The binder is a 119-residue nanobody, and its target is a bacterial enzyme of the catechol 2,3-dioxygenase-like lactoylglutathione lyase family.

Target: MDWKLEVLVIPVSDVDRAKEFYAGKLGFSLDTDFAPNEHFRVVQVTPPGSACSIVFGKGLPTGSQMKGCQFVVADIAAAADQLTGAGIEHSGMVHFADGAQTPGRDPQDADYGTFVFFDDPDGNTWSVQQGKR

Starting design: EVQLVESGGGLVQPGGSLRLSCAASGRTDGILAMGWFRQAPGQEREFVALINWHNGSTDYSDSAKGRFTISRDNAKNTVYLQMNSLKPEDTGVYFCAAVVLSRFLRIYWGQGTQVTVSS

Modelled complex:
């Protein structure tokens, strides 16, 4: 039996700001934005090529800021350029050497060896990992 | 799929009361909120009341506050709207809505139940 992770619900303090970040700056598909009143709102966005969506809003069952979630991309240098072009602060490309985070692309250019880290406006953290080309 | 079935509408005199019910069936395990909207002839559908399925908190439109009460029965996946001190301006079709998060976030609507407040 397959188990598919399909939805991540993340906490945000300003739904319009989060919507602009994910749908505007990152260009994720805006699937739904429903707000019957001032106290309940749900927004769903989907990253390009992903079956898993991200949901945020008001009145949702959320916990602390999301940490430890990761995108995989075919071209991490292009992903870093996309973040820069969108005005999103990020770590730049980094790799891990001797257990330490080290600036720059993995020296062997290995698949899964190069990362970029960035935060959304509410402190939810994302990593981006260079996958197979 | 979620199906919503409203009941309890009817004709009532000003100052009277009605209790609407809405039963949810099908894939109901992702309900985030349920509520009531209404639509008078020639008007846009307007918010009346909402109950948050996660924490039970309630919210009302200005016209409903103090007169209407939304409540729920989780075991039956049913939401109720107790409408007291009804006025002619409350006349309209009352729709149940459910906000459901499964693979996709969707808003489901019932077919509506008519409420008519007149002498």
């Amino acid at each position: 039996m397959d188990w598919k992770l399909e939805v991540l619900v993340i906490p945000v303090s300003d739904v319009d700001r989060a919507k602009e970040f994910y749908a505007g700056k990152l260009g994720f598909s805006l699937d739904t934005d429903f707000a019957p009143n001032e106290h309940f709102r749900v927004v769903q966005v989907t990253p390009p090529g992903s079956a898993c969506s991200i949901v945020f809003g008001k009145g949702l069952p959320t916990g602390s800021q999301m940490k430890g979630c990761q995108f995989v991309v075919a071209d991490i240098a292009a992903a870093a350029d996309q973040l820069t072009g969108a005005g999103i602060e990020h770590s730049g490309m980094v790799h891990f050497a001797d257990g330490a985070q080290t600036p720059g692309r993995d020296p062997q250019d290995a698949d899964y060896g190069t990362f970029v880290f960035f935060d959304d406006p509410d402190g939810n953290t994302w990593s981006v990992q260079q996958g197979k080309r | 799929e979620v199906q919503l079935v409203e009941s309890g509408g009817g004709l009532v005199q000003p100052g009277g009361s009605l209790r609407l019910s809405c039963a949810a069936s099908g894939r109901t395990d992702g309900i985030l909120a349920m509520g009531w909207f209404r639509q008078a002839p020639g008007q846009e559908r307007e918010f009346v009341a909402l109950i948050n399925w996660h924490n039970g908190s309630t919210d009302y439109s200005d016209s409903a506050k103090g007169r209407f009460t939304i409540s729920r029965d989780n075991a039956k996946n049913t939401v109720y709207l107790q409408m007291n001190s009804l006025k002619p301006e409350d006349t309209g079709v009352y729709f149940c809505a459910a906000v459901v998060l499964s693979r996709f976030l969707r808003i489901y609507w019932g077919q509506g139940t008519q409420v008519t407040v007149s002498s």

Numbering runs sequentially along each chain, with no antibody scheme. All structures and changes in binding are computed, and none is confirmed by measurement.

The nanobody's Ala33, Phe37, Phe47, Leu50 and Asp59 sit against the target loop spanning Pro36 to Phe40, while His54 rests on target Pro61. CDR3 lies across the target's strands, with Arg103 salt-bridged to target Glu6. The reference is always the best design so far.

## Mutant 1

Problem: Are Phe104Ser and Leu105Arg predicted to harm or help the complex?

Solution: Neither; they are roughly neutral, and the reference stays. In CDR3, position 104 loses a marginal contact, and 105 loses its packing and backbone hydrogen bonds around target Thr32 and Gln44. New packing by binder Phe37, Asp59 and Val99 may compensate.

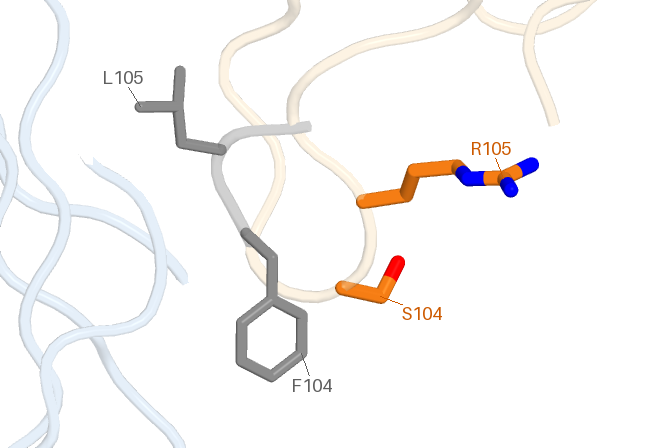
Leu105Arg and Phe104Ser, with the old binder overlaid on the new pose, old side chains gray, new ones orange, and no target residue (blue in close-ups) near enough to draw. Each close-up shows one of several predicted models, with close polar atoms joined by dashes; the text goes by what most predictions agree on, which may be fewer bonds.

## Mutant 2

Problem: Could you check whether Leu32Val, Asp59Glu, Ser102Thr and Ile107Phe make a better predicted binder?

Solution: No, a far poorer one, with no reliable placement on the target. In the reference, CDR2's Asp59 hydrogen-bonds to target Asn37 and His39, and CDR3's Ile107 packs against target Phe34; the other two touch only lightly. Larger side chains may not fit at 59 or 107, but the cause is unresolved.

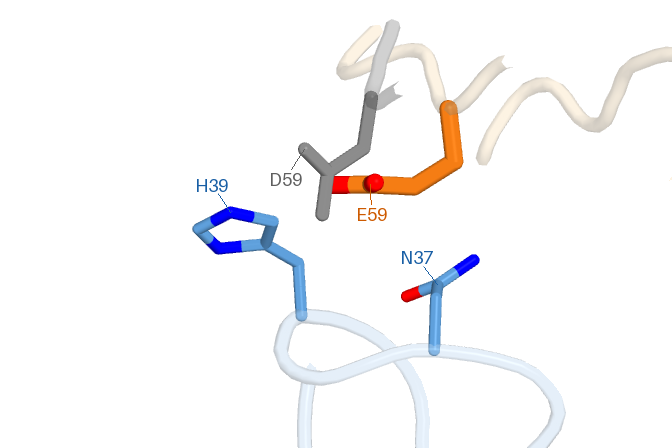
Asp59Glu beside target Asn37 and His39.

## Mutant 3

Problem: Is the Ala33Val, His54Phe mutant predicted to bind more strongly?

Solution: Yes, and it becomes the reference. Position 33 in CDR1 still meets target Phe40, and 54 in CDR2 still meets target Pro61. Both are now more hydrophobic, which plausibly suits these nonpolar rings. Binder Ser102 also gains a backbone hydrogen bond to target Gln44, although the salt bridge to Glu6 goes.

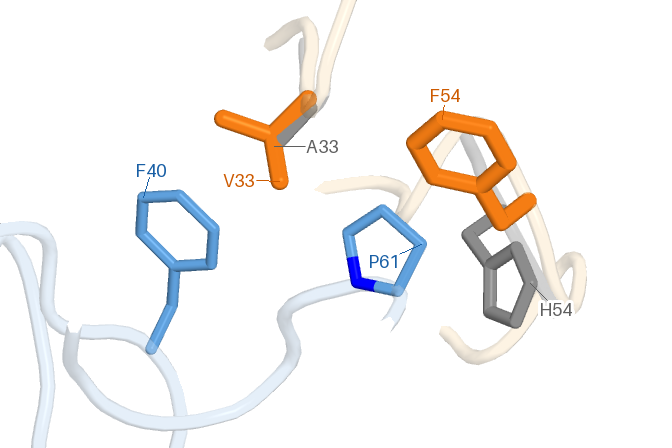
His54Phe and Ala33Val with target Phe40 and Pro61.

## Mutant 4

Problem: Do Phe104Gln and Ile107Pro harm or help the modelled complex?

Solution: They help, and both carry forward. Position 104 still only grazes target Gln44, and Pro107 keeps the packing on target Phe34. Proline may stiffen CDR3, whose Arg103 now forms a salt bridge with target Asp31 and packs against target Ser53.

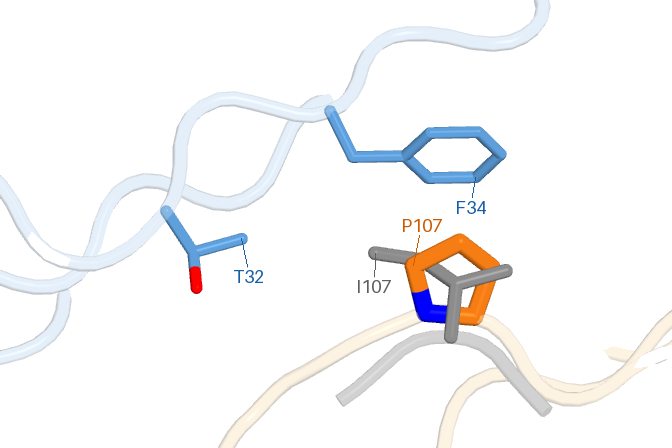
Ile107Pro with target Thr32 and Phe34.

## Mutant 5

Problem: Do Val33Leu and Ser102Gly give a better predicted binder than the reference?

Solution: No, a poorer one. Leu33 still contacts target Phe40, and Gly102 retains the backbone bond to target Gln44. However, binder Leu50 leaves Phe40, and Arg103 loses its contacts with target Glu6 and Asp31. Leucine may crowd its neighbour, or glycine may loosen CDR3.

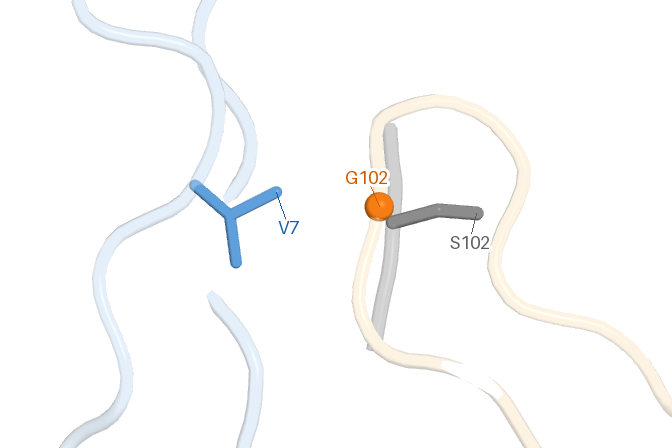
Ser102Gly near target Val7.

## Mutant 6

Problem: Is the Asp59Tyr, Arg103His mutant expected to bind more strongly?

Solution: No, more weakly. Tyr59 lies against target His39 but loses aspartate's hydrogen bonds to it and Asn37. His103 keeps target Glu6 and Gln44 but gives up arginine's contacts with Asp31, Thr46, Ala51 and Ser53. Either loss of polar bonding could be responsible.

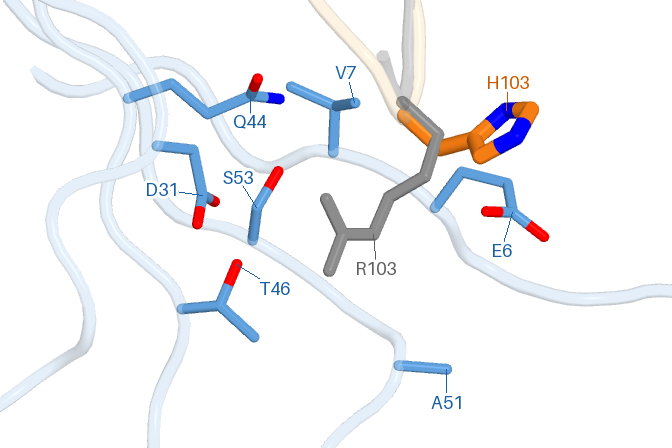
Arg103His among target Glu6, Asp31, Gln44, Thr46, Ala51 and Ser53.

## Mutant 7

Problem: Are Val33Thr and Phe54Val predicted to be harmful or helpful?

Solution: Very harmful. Thr33 brings a polar hydroxyl to the contact with target Phe40. Val54 reaches only target Pro61, whereas phenylalanine also covers Gly59 and Leu60. Reduced nonpolar contact is a likely cause, and binder Arg103 also loses its bonds to target Asp31 and Thr46.

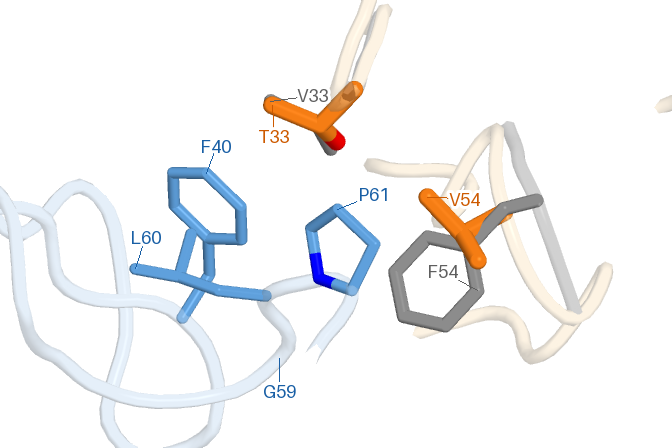
Phe54Val and Val33Thr with target Phe40, Gly59, Leu60 and Pro61.

## Mutant 8

Problem: Would you check whether Val33Ala, Ser102Tyr, Leu105Gly and Pro107Leu improve predicted binding?

Solution: No, this mutant is much poorer. Ala33 and Leu107 keep their aromatic partners, but Tyr102 loses the backbone bond to target Gln44, and Gly105 loses all steady contact, including packing on target Val42 and Val55. Mutant 1 tolerates losing Leu105's contacts, so that loss alone may not explain the drop.

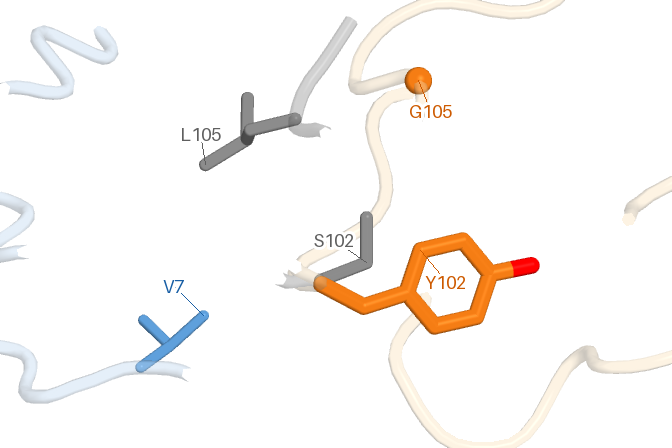
Leu105Gly and Ser102Tyr near target Val7, with the old binder overlaid on the new pose.

## Mutant 9

Problem: Is the Leu50Ile, Arg103Ile mutant a stronger binder in the model?

Solution: No, weaker. In CDR2, Ile50 holds target Pro36 but misses Phe40, perhaps because it branches closer to the backbone. Ile103 retains only packing on target Glu6, and its nonpolar side chain seems ill suited to a site where arginine makes several polar bonds.

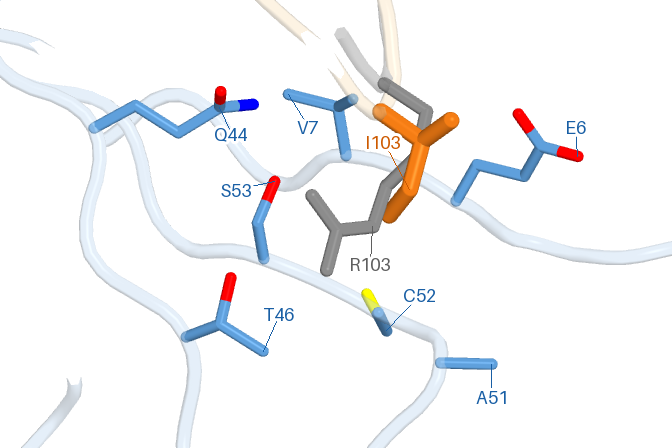
Arg103Ile among target Glu6, Gln44, Thr46, Ala51 and Ser53.

## Mutant 10

Problem: Are Phe54Tyr and Leu101Val expected to harm or help?

Solution: They do considerable harm. Tyr54 keeps target Pro61 but loses Gly59 and Leu60, so its hydroxyl may fit poorly. In CDR3, the shorter Val101 reaches target Val7 but no longer Val9 or Val55. Binder Arg103 also trades several polar bonds for a salt bridge with target Glu6.

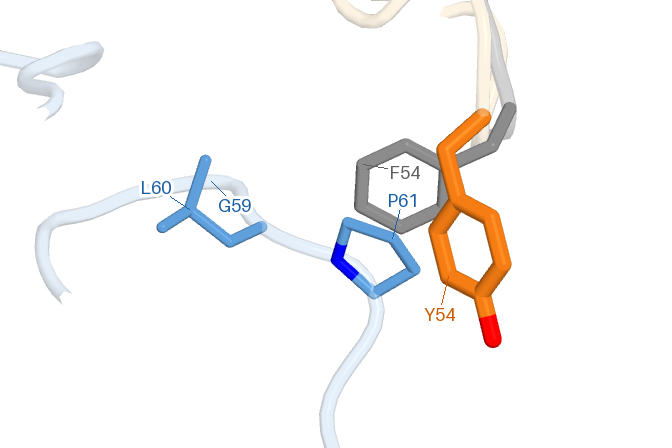
Phe54Tyr with target Gly59, Leu60 and Pro61.

## Mutant 11

Problem: Do Thr58Ile and Arg106Gly make a better predicted binder?

Solution: Yes, and this is the new reference. Position 58 in CDR2 has no stable contact before or after. Arg106 has none either, but Gly106 takes over Leu105's backbone hydrogen bond to target Thr32, perhaps through glycine's conformational freedom. Binder Arg27 gains a salt bridge to target Glu6, and binder Phe37 meets target Phe34.

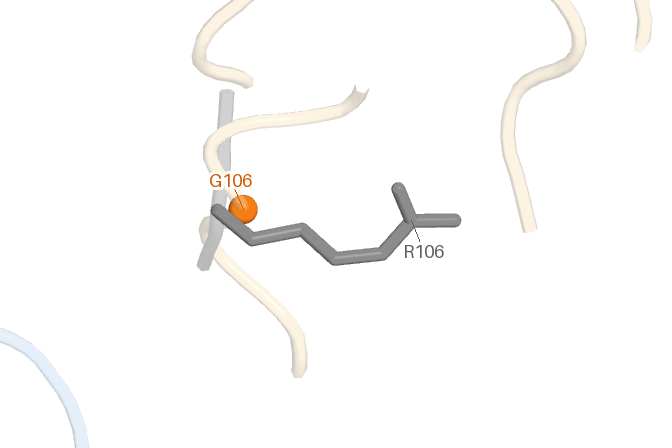
Arg106Gly, with no target residue near enough to draw.

## Mutant 12

Problem: Is the Asp29Phe, Gln104Asn mutant predicted to be stronger?

Solution: No, it is about equivalent, and neither swap is kept. Position 29 in CDR1 stays clear of the target, and Asn104 merely brushes target Gln44, so the interface hardly changes.

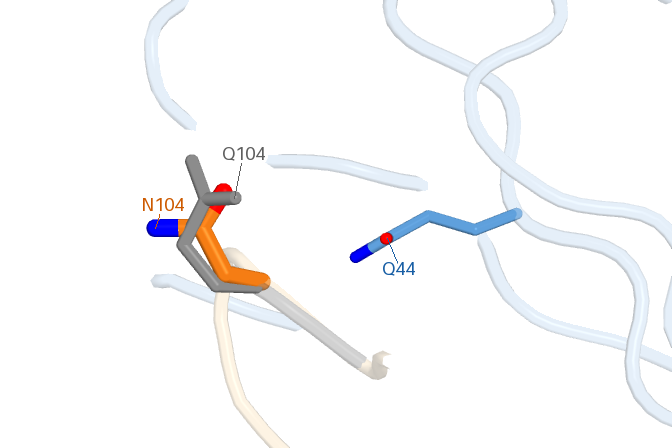
Gln104Asn beside target Gln44.

## Mutant 13

Problem: Do Ile31Arg, Trp53Pro, Asn55Asp and Arg103Gln harm or help the predicted complex?

Solution: They help, and all four carry forward. Arg31 in CDR1, and Pro53 and Asp55 in CDR2, make little or no contact. Gln103 gives up the salt bridge to target Asp31, but keeps hydrogen bonds to Gln44 and the Ala51 backbone and adds one from its own backbone to Glu6. A positive charge here therefore seems dispensable. Binder Asn52 now packs on target Phe40, and Leu101 on target Pro61.

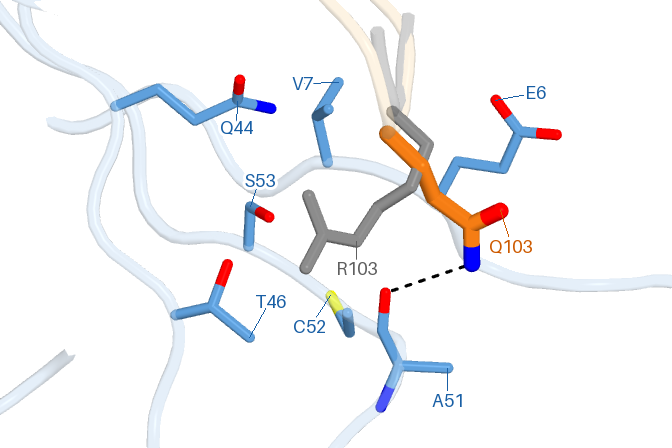
Arg103Gln among target Glu6, Gln44, Thr46, Ala51 and Ser53.

## Mutant 14

Problem: Could you check whether Val33Pro, Phe54Tyr, Leu101Arg and Leu105Tyr give a better modelled binder?

Solution: No, a far poorer one, whose position on the target is uncertain. In the reference, binder Val33 packs on target Phe40, Phe54 and Leu101 on Pro61, and Leu105 on Val42 and Val55. Added charge, bulk or backbone strain could each disturb these nonpolar contacts.

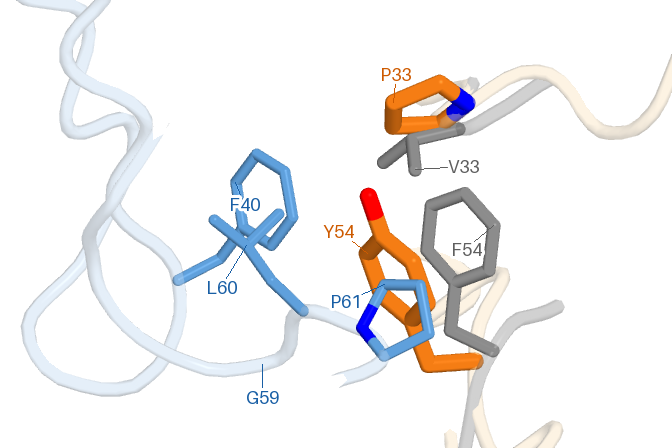
Phe54Tyr and Val33Pro overlaid on the earlier design's pose, with target Phe40, Gly59, Leu60 and Pro61.

## Mutant 15

Problem: Is the Arg31Asn, Leu50Asp mutant expected to bind more strongly?

Solution: No, far more weakly. Position 31 loses only a faint contact with target Pro61. Asp50 exchanges packing on target Pro36 and Phe40 for a hydrogen bond to Asn37, while binder Asp59 loses its own bond to that residue. Placing a charge beside those nonpolar rings is probably costly.

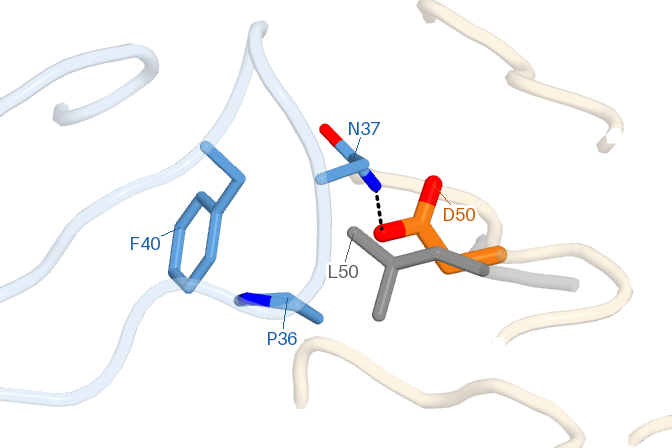
Leu50Asp with target Pro36, Asn37 and Phe40.

## What this target wants

The best design is mutant 13, which also carries the swaps of mutants 3, 4 and 11. It has a confidently modelled interface and is predicted to bind far better than the start.

Final design: EVQLVESGGGLVQPGGSLRLSCAASGRTDGRLVMGWFRQAPGQEREFVALINPFDGSIDYSDSAKGRFTISRDNAKNTVYLQMNSLKPEDTGVYFCAAVVLSQQLGPYWGQGTQVTVSS

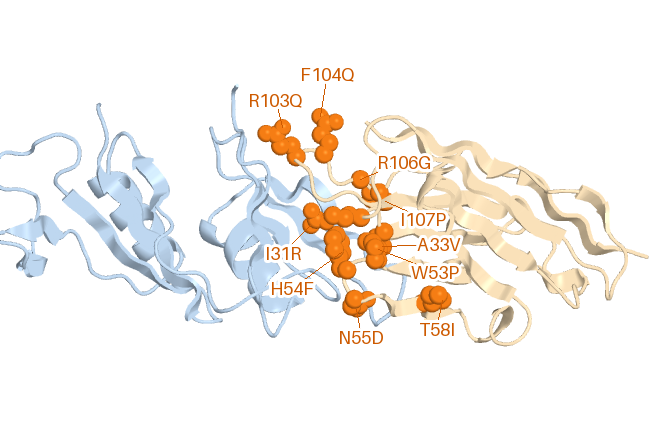
The final complex, with the target pale blue, the binder pale orange and side chains that differ from the start as orange spheres.

Every mutant combines swaps, so individual preferences are inferences. The predictions favor nonpolar packing on the target's rings: binder Val33 and Leu50 on Phe40, Phe54 and Leu101 on Pro61, and Phe37, Val99, Pro107 and Trp109 on Phe34. Binder Phe37, Phe47 and Leu50 cover target Pro36, and Leu105 covers target Val42 and Val55.

At the polar sites, they favor binder Asp59 for target Asn37 and His39, Arg27 for target Glu6, and a long hydrogen-bonding side chain, glutamine or arginine, at binder 103. The CDR3 backbone bonds to target Gln44 and Thr32, with glycine at 106. Binder positions 29 and 104 appear tolerant.

The predictions argue against a charge at binder 50, tyrosine or valine at 54, departures from valine at 33, larger residues at 59, and histidine or isoleucine at 103.